# Reshaping a nanobody against 3-hydroxyacyl-ACP dehydratase

The target is 3-hydroxyacyl-ACP dehydratase from a Bacteroidota bacterium.

Target sequence: MKRISNPKINNEKMLIKGFYKIQKIRSHDSRISASIRLNPDHEVYKGHFPGQPVVPGVIQLQIVKEILEESLGQELHMGKVSSAKYLKIITPEKSGKLQITIDYQKTDEDAYKVNAIIGSGETIFTKVKMILK

Starting nanobody, numbered sequentially along the chain: QVQLQESGGGLVQAGGSLRLSCAKSGRDIVVRYMGWFRQAPGKEREFVAAIRLLRGETNYADSVKGRFTILRDKGMNTAYLQMNSLEPEDTAVYYCAAAQVGLESEGDVDFWGQGTQVTVSS

Backbone model:
């Protein structure tokens, strides 16, 4: 059995660069709907996992954050992750196009309460509740 | 539906400066890039400059580097093109452009402005 270790990473931006492309993003009444396409050839998959590409959970959270940032026009920082439910594994071959729904509320402290769903068609892969500020 | 409205065009002497503005309006579609193209008489429309609204990364055509600067406001609703050291070959109709995915060529553009004339006299 061959194990390829993950690269040592100091910055989430290095992991996410070239990982996906936003195909469409819409915003209406504090709900964001986005479609993205994963890059199945991204170097992260060489280490996560050799012969079995899987989208890392931390990257899923980063994608949700980046979509909200694009929609609001402001950079945000990861705060508390209240819940992250990874219901099904996301593989770029079978699930190369994803739909992300974000419902958010601005709090009194200039933070955002975020509920997000990552899916494809009828399938739900991930449900996230977190604070971004 | 996104709408783009340019302003700031006009007549200027060679070596002079102009600032173009483009205001976007509309709802539901998140524009991520704004930029400028230009079309001189008898020529194809060409890329001039683009900016990513969130982080402010810019890209310029080689012919305008060092002379033109693209800027955006903090509200992500207006892009500006500061044009310095203008030359007669900069004479063109300048079109504001907006895009969701990227903005490097005409094929990337999701929404166009109506255009504003810039004329540089010698």
């Amino acid at each position: 059995m061959k194990r390829i270790s993950n690269p040592k990473i100091n910055n989430e931006k290095m992991l996410i660069k070239g990982f996906y492309k936003i195909q469409k993003i819409r915003s209406h009444d504090s709900r964001i709907s986005a479609s993205i396409r994963l890059n199945p050839d991204h170097e992260v998959y060489k280490g996560h996992f050799p012969g079995q590409p899987v989208v890392p959970g931390v990257i899923q959270l980063q994608i949700v954050k980046e979509i909200l940032e694009e929609s609001l026009g402001q950079e945000l920082h990861m705060g508390k992750v209240s819940s992250a439910k990874y219901l099904k594994i996301i593989t770029p071959e079978k699930s190369g196009k994803l739909q992300i729904t974000i419902d958010y509320q601005k709090t009194d402290e200039d933070a955002y309460k975020v509920n997000a769903i990552i899916g494809s068609g009828e399938t739900i892969f991930t449900k996230v509740k977190m604070i971004l500020k | 539906q996104v709408q783009l409205q340019e302003s700031g065009g006009g007549l200027v002497q060679a070596g002079g400066s102009l600032r173009l503005s483009c205001a976007k309006s509309g709802r539901d579609i998140v524009v991520r890039y704004m930029g400028w193209f230009r079309q001189a008489p008898g020529k194809e429309r060409e890329f001039v400059a683009a900016i990513r609204l969130l982080r402010g990364e810019t890209n310029y055509a080689d012919s305008v580097k060092g002379r033109f600067t693209i800027l955006r406001d903090k509200g992500m609703n207006t892009a500006y093109l500061q044009m310095n050291s203008l030359e007669p070959e900069d004479t063109a109709v300048y079109y504001c452009a907006a895009a969701q995915v990227g903005l490097e060529s005409e094929g990337d553009v999701d929404f166009w402005g109506q255009g504003t004339q810039v004329t540089v006299s010698s």

All structures and binding effects here are computed, and confirming them would take experiments.

## 1. What does I29F/L54D/R55Q do?

Result: Predicted affinity falls sharply, so the starting design remains the template for further changes.

In the template's CDR2 loop, L54 rests against target E69, E70, G73 and Q74, while R55 forms a salt bridge with target E75 near the target's like-charged K13. In CDR1, I29 only grazes target I25 and R26. The variant has no reliable pose. Placing aspartate beside glutamates while removing a positive charge may be responsible.

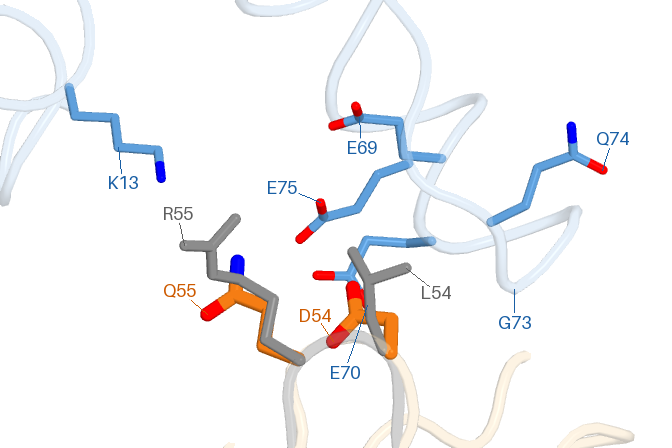
L54D/R55Q overlaid on the template's pose, with old side chains gray, new ones orange and target residues, including K13, E69, E70 and E75, blue. The close-ups each come from a single predicted structure, whose polar contacts are dashed; the discussion ignores those that don't recur across predictions.

## 2. How does L54I fare on its own?

Result: There is a large fall in predicted affinity.

Isoleucine matches leucine in size and hydrophobicity but branches closer to the backbone. With no dependable pose, the cause is uncertain, though the target surface from E69 to Q74 appears sensitive to shape.

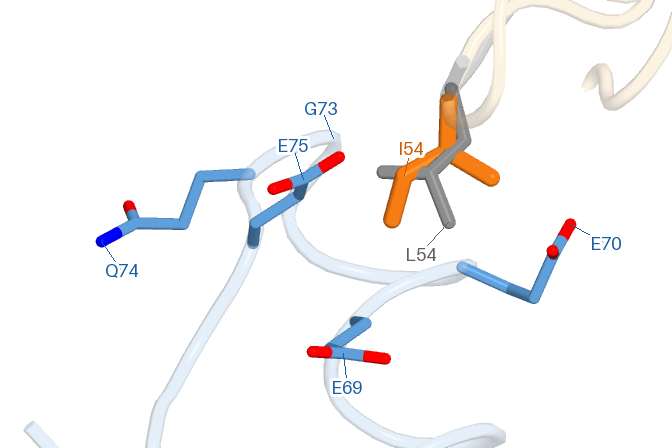
L54I beside target E69, E70, G73, Q74 and E75.

## 3. What happens with I29L/L54V/R55S?

Result: Predicted affinity falls steeply.

The variant cannot be placed with confidence. Valine at binder position 54 branches early, like isoleucine, and serine cannot replace R55's salt bridge to target E75. Either could hurt, and the effect of I29L is not isolated.

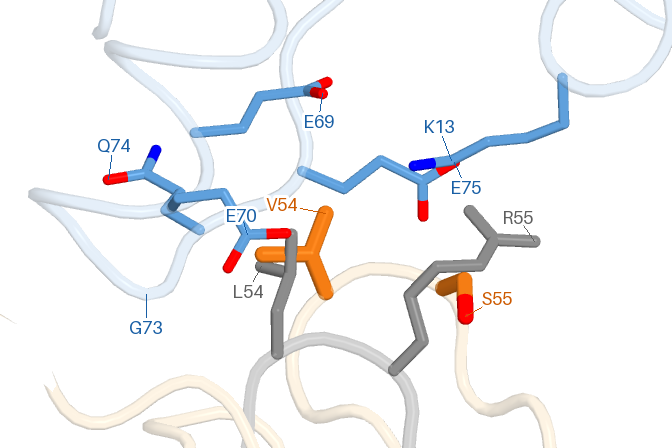
L54V/R55S near target K13, E69, E70 and E75.

## 4. Where does D28G/R52L/L54F lead?

Result: Predicted affinity holds about level, and the template is kept.

Binder G28 retains the backbone hydrogen bond to target S27 but loses D28's bond to target H28. Binder L52 gives up R52's salt bridge to target E70, while F54 covers leucine's patch and also reaches target E75.

As the pose shifts, binder R55 switches its salt bridge from target E75 to E70, and binder R32 stops packing against E70. Q100, in CDR3, settles against target K24 and I25. These gains may offset the losses.

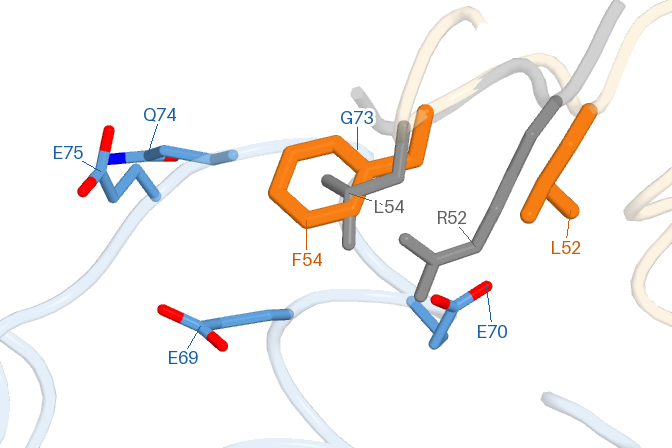
R52L/L54F with target E69, E70, G73, Q74 and E75.

## 5. What is the effect of R52Y/L54Y/R55Y?

Result: Predicted affinity falls far below the template's.

No convincing pose emerges. The tyrosines replace both CDR2 arginines that pair with target E70 and E75. Since the previous variant accommodates a ring at binder position 54, lost charge or combined bulk seems a likelier cause than aromaticity itself.

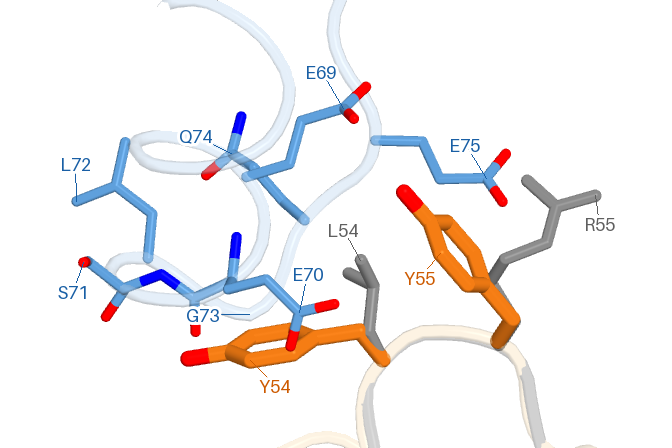
L54Y/R55Y overlaid on the template's pose, along target E69 through E75.

## 6. How does V30A/R32E/L54Y compare?

Result: Predicted affinity falls heavily.

In the template's CDR1, V30 makes a backbone hydrogen bond with target I25 and nestles against target I25, R26 and S71. Binder R32 lies against target I22 and forms a salt bridge with target E70. The variant's pose is unresolved, but alanine would offer less packing, and glutamate would probably repel E70.

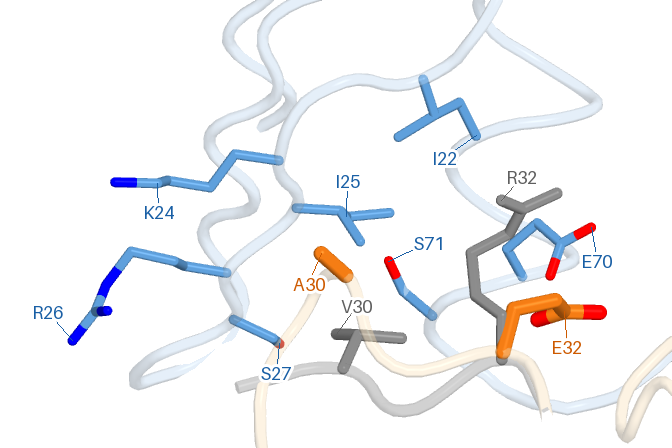
V30A/R32E overlaid on the template's pose, near target I22, I25, E70 and S71.

## 7. What does V30S do alone?

Result: This single change brings a steep fall in predicted affinity.

Serine could in principle keep the backbone bond to target I25, yet no reliable pose remains. That suggests valine's nonpolar side chain matters where it meets the target's strand at I25 and helix at S71.

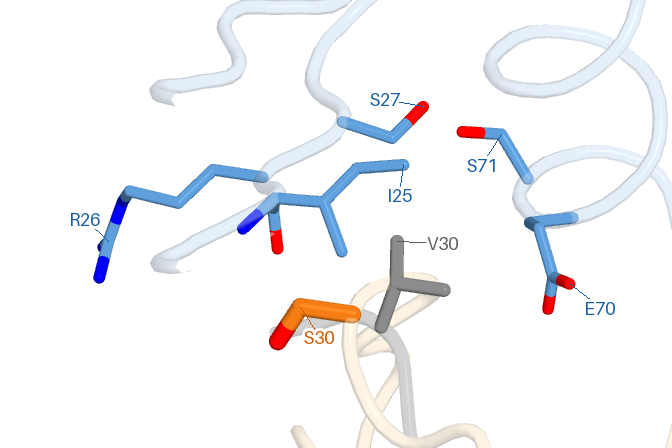
V30S overlaid on the template's pose, beside target I25, R26 and S71.

## 8. What comes of D28N/V30I/R32Y?

Result: Predicted affinity falls by a wide margin.

Tyrosine removes binder R32's charge beside target E70, isoleucine may crowd valine's site, and asparagine neutralizes binder D28. Without a trustworthy pose or separate changes, their shares are unknown.

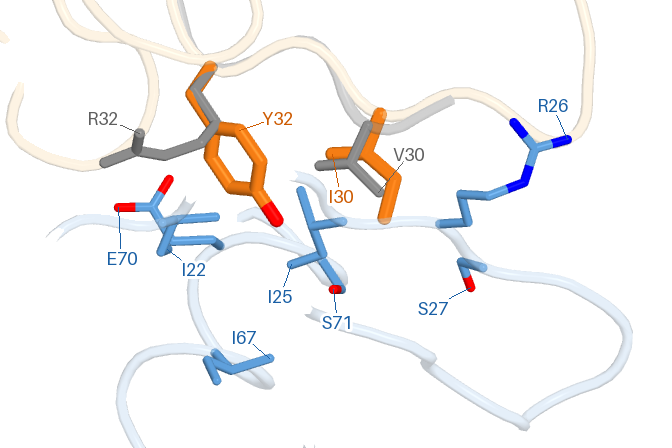
V30I/R32Y overlaid on the template's pose, near target I22, I25, I67 and E70.

## 9. How does the design respond to D28R/R32K/R55K?

Result: Its predicted affinity falls sharply.

The binding pose becomes uncertain. The lysines preserve charge but lack arginine's reach and flat hydrogen-bonding group, which may matter at target E70 and E75. Binder R28 could also be repelled by target R26.

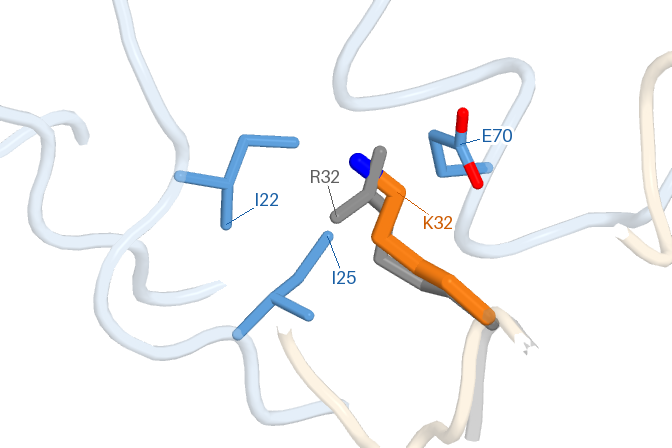
R32K overlaid on the template's pose, with target I22, I25 and E70.

## 10. What difference does R52H make?

Result: Predicted affinity falls.

Histidine is shorter than arginine and mostly neutral, so the salt bridge to target E70 is probably lost, though no firm pose shows this. Variant 4 loses that bridge without a net cost, perhaps because its rearrangement compensates.

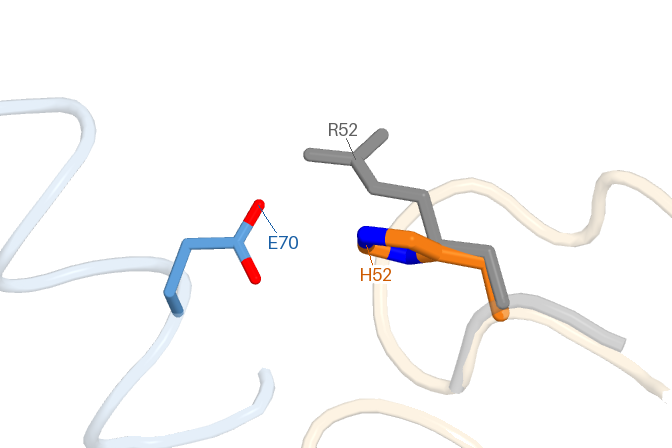
R52H beside target E70.

## 11. How does L54N perform?

Result: The fall in predicted affinity is large, leaving the starting design as the template.

Asparagine branches where leucine does but is polar, and the variant finds no dependable pose. Together with L54I, this suggests that the target's E69 to Q74 patch needs both nonpolar surface and a suitable shape.

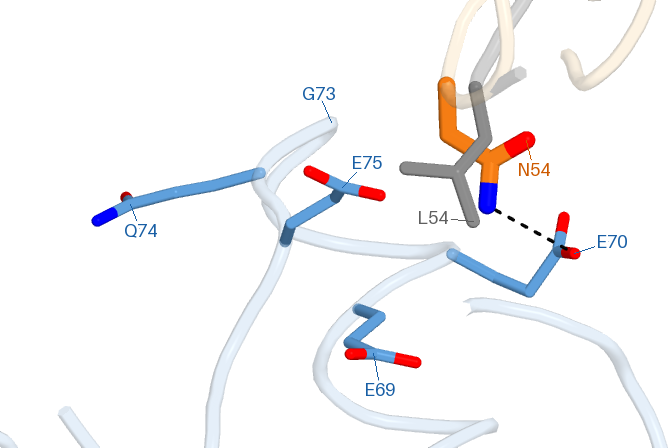
L54N with target E69, E70, G73, Q74 and E75.

## 12. What follows from R52K/E104G/E106V?

Result: Predicted affinity rises, and this variant becomes the template.

Binder K52 keeps the salt bridge to target E70. The pose shifts, bringing binder Q100 against target I25 while binder R32 loses its packing with target I22.

CDR3 positions 104 and 106 make no lasting target contact before or after. Removing their negative charges might ease the approach to an acidic surface or alter the loop, but no single change can take the credit.

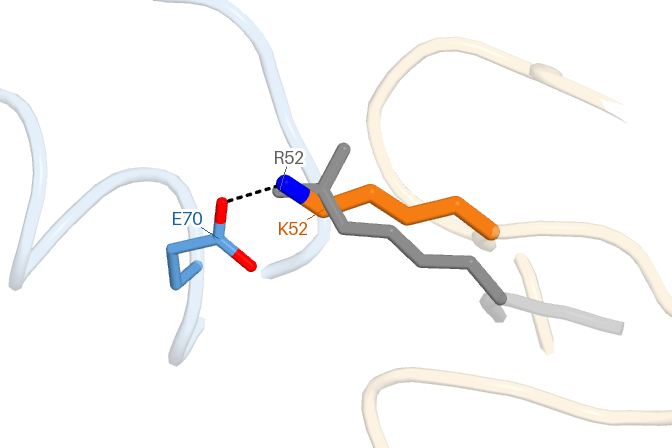
R52K beside target E70.

## 13. What does V101A do?

Result: Predicted affinity rises sharply, and the change joins the template.

In CDR3, V101 only brushes target Q23, whereas A101 sits against it. Binder R32 regains its packing with target I22. Meanwhile, binder V30 loses contact with target R26, and binder Q100 loses both its packing against target I25 and its hydrogen bond to that residue's backbone.

The smaller side chain may let the loop seat more comfortably, although these mixed contacts do not fully explain so large a gain.

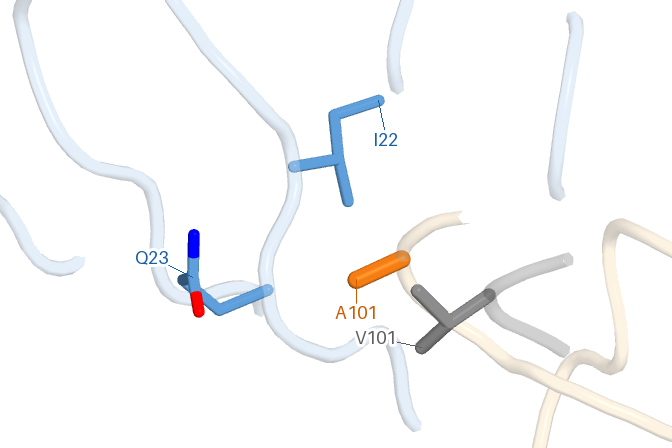
V101A next to target I22 and Q23.

## 14. How does D28E/K52R/R55M turn out?

Result: Predicted affinity falls, so these changes are left behind.

Binder E28 keeps the hydrogen bonds to target S27 and H28 and adds a salt bridge to target R26, but no longer packs against H28. Binder R52 still pairs with target E70.

In this template, R55 forms salt bridges with target E69 and E75, whereas M55 keeps only the packing against E75. Losing those bridges plausibly outweighs the new one, though the other changes may contribute.

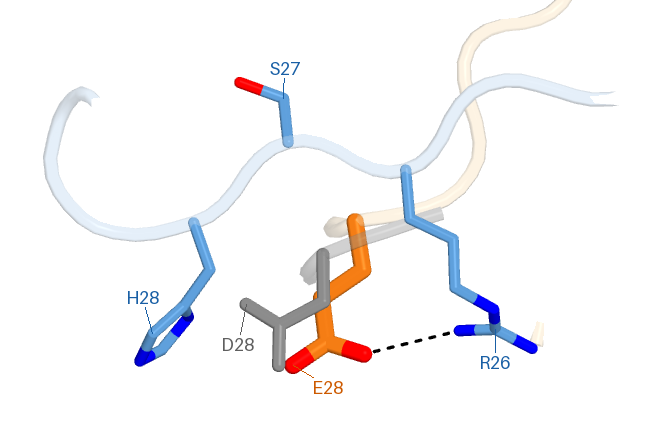
D28E with target R26, S27 and H28.

## 15. What happens with V30T?

Result: Predicted affinity falls steeply, and the template keeps valine.

Threonine swaps one of valine's methyl groups for a hydroxyl. It retains the backbone bond and packing with target I25 but loses contact with target S71. The pose shifts, and binder D28 lets go of target H28. As with V30S, polarity seems poorly tolerated here.

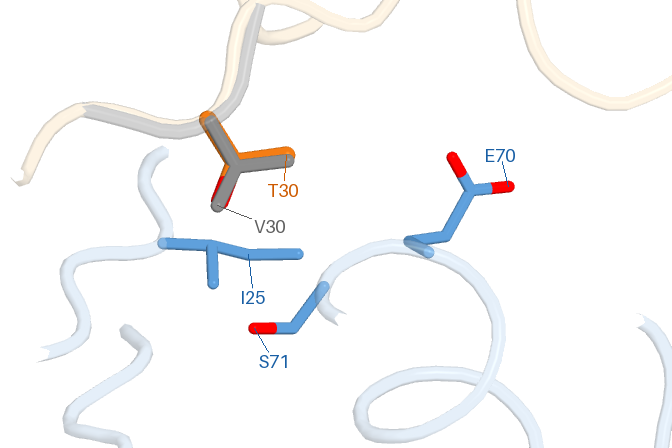
V30T with the template overlaid on the new pose, near target I25, E70 and S71.

## The final design

The best design is variant 13, carrying R52K/V101A/E104G/E106V. Its predicted affinity is far above the starting design's, and its interface is modelled with moderate confidence.

Final sequence: QVQLQESGGGLVQAGGSLRLSCAKSGRDIVVRYMGWFRQAPGKEREFVAAIKLLRGETNYADSVKGRFTILRDKGMNTAYLQMNSLEPEDTAVYYCAAAQAGLGSVGDVDFWGQGTQVTVSS

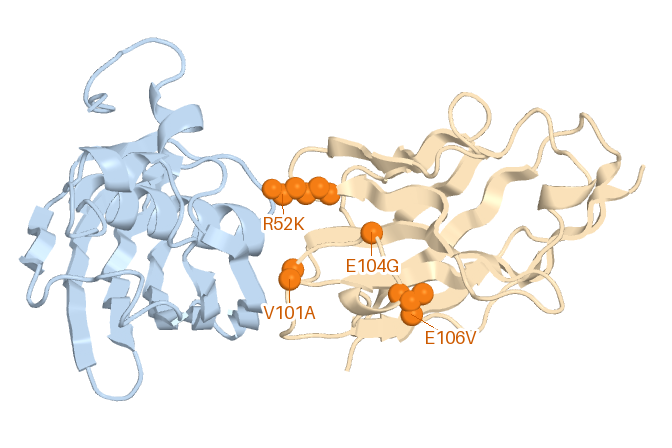
The final complex, with the target pale blue, the binder pale orange and side chains that differ from the start as orange spheres.

## What this target wants from a binder

Along the target's strand, the predictions favor backbone hydrogen bonds from binder D28 and V30 to target S27 and I25. Position 30 prefers nonpolar valine, with serine and threonine each very costly.

Around the target's acidic stretch, they favor positive side chains: binder R32 and K52 at target E70, and binder R55 at target E69 and E75. Binder L54 supplies packing there, with framework M76 also touching target G73. Phenylalanine at 54 is tolerated in one combination, while isoleucine and asparagine are best avoided, as is histidine at 52. Every variant replacing R32 or R55 loses predicted affinity, though always alongside other changes.

In CDR3, the predictions favor a small alanine at 101 against target Q23, beside binder Q100 on target K24. They also favor uncharged residues at binder positions 104 and 106, tested only together with K52.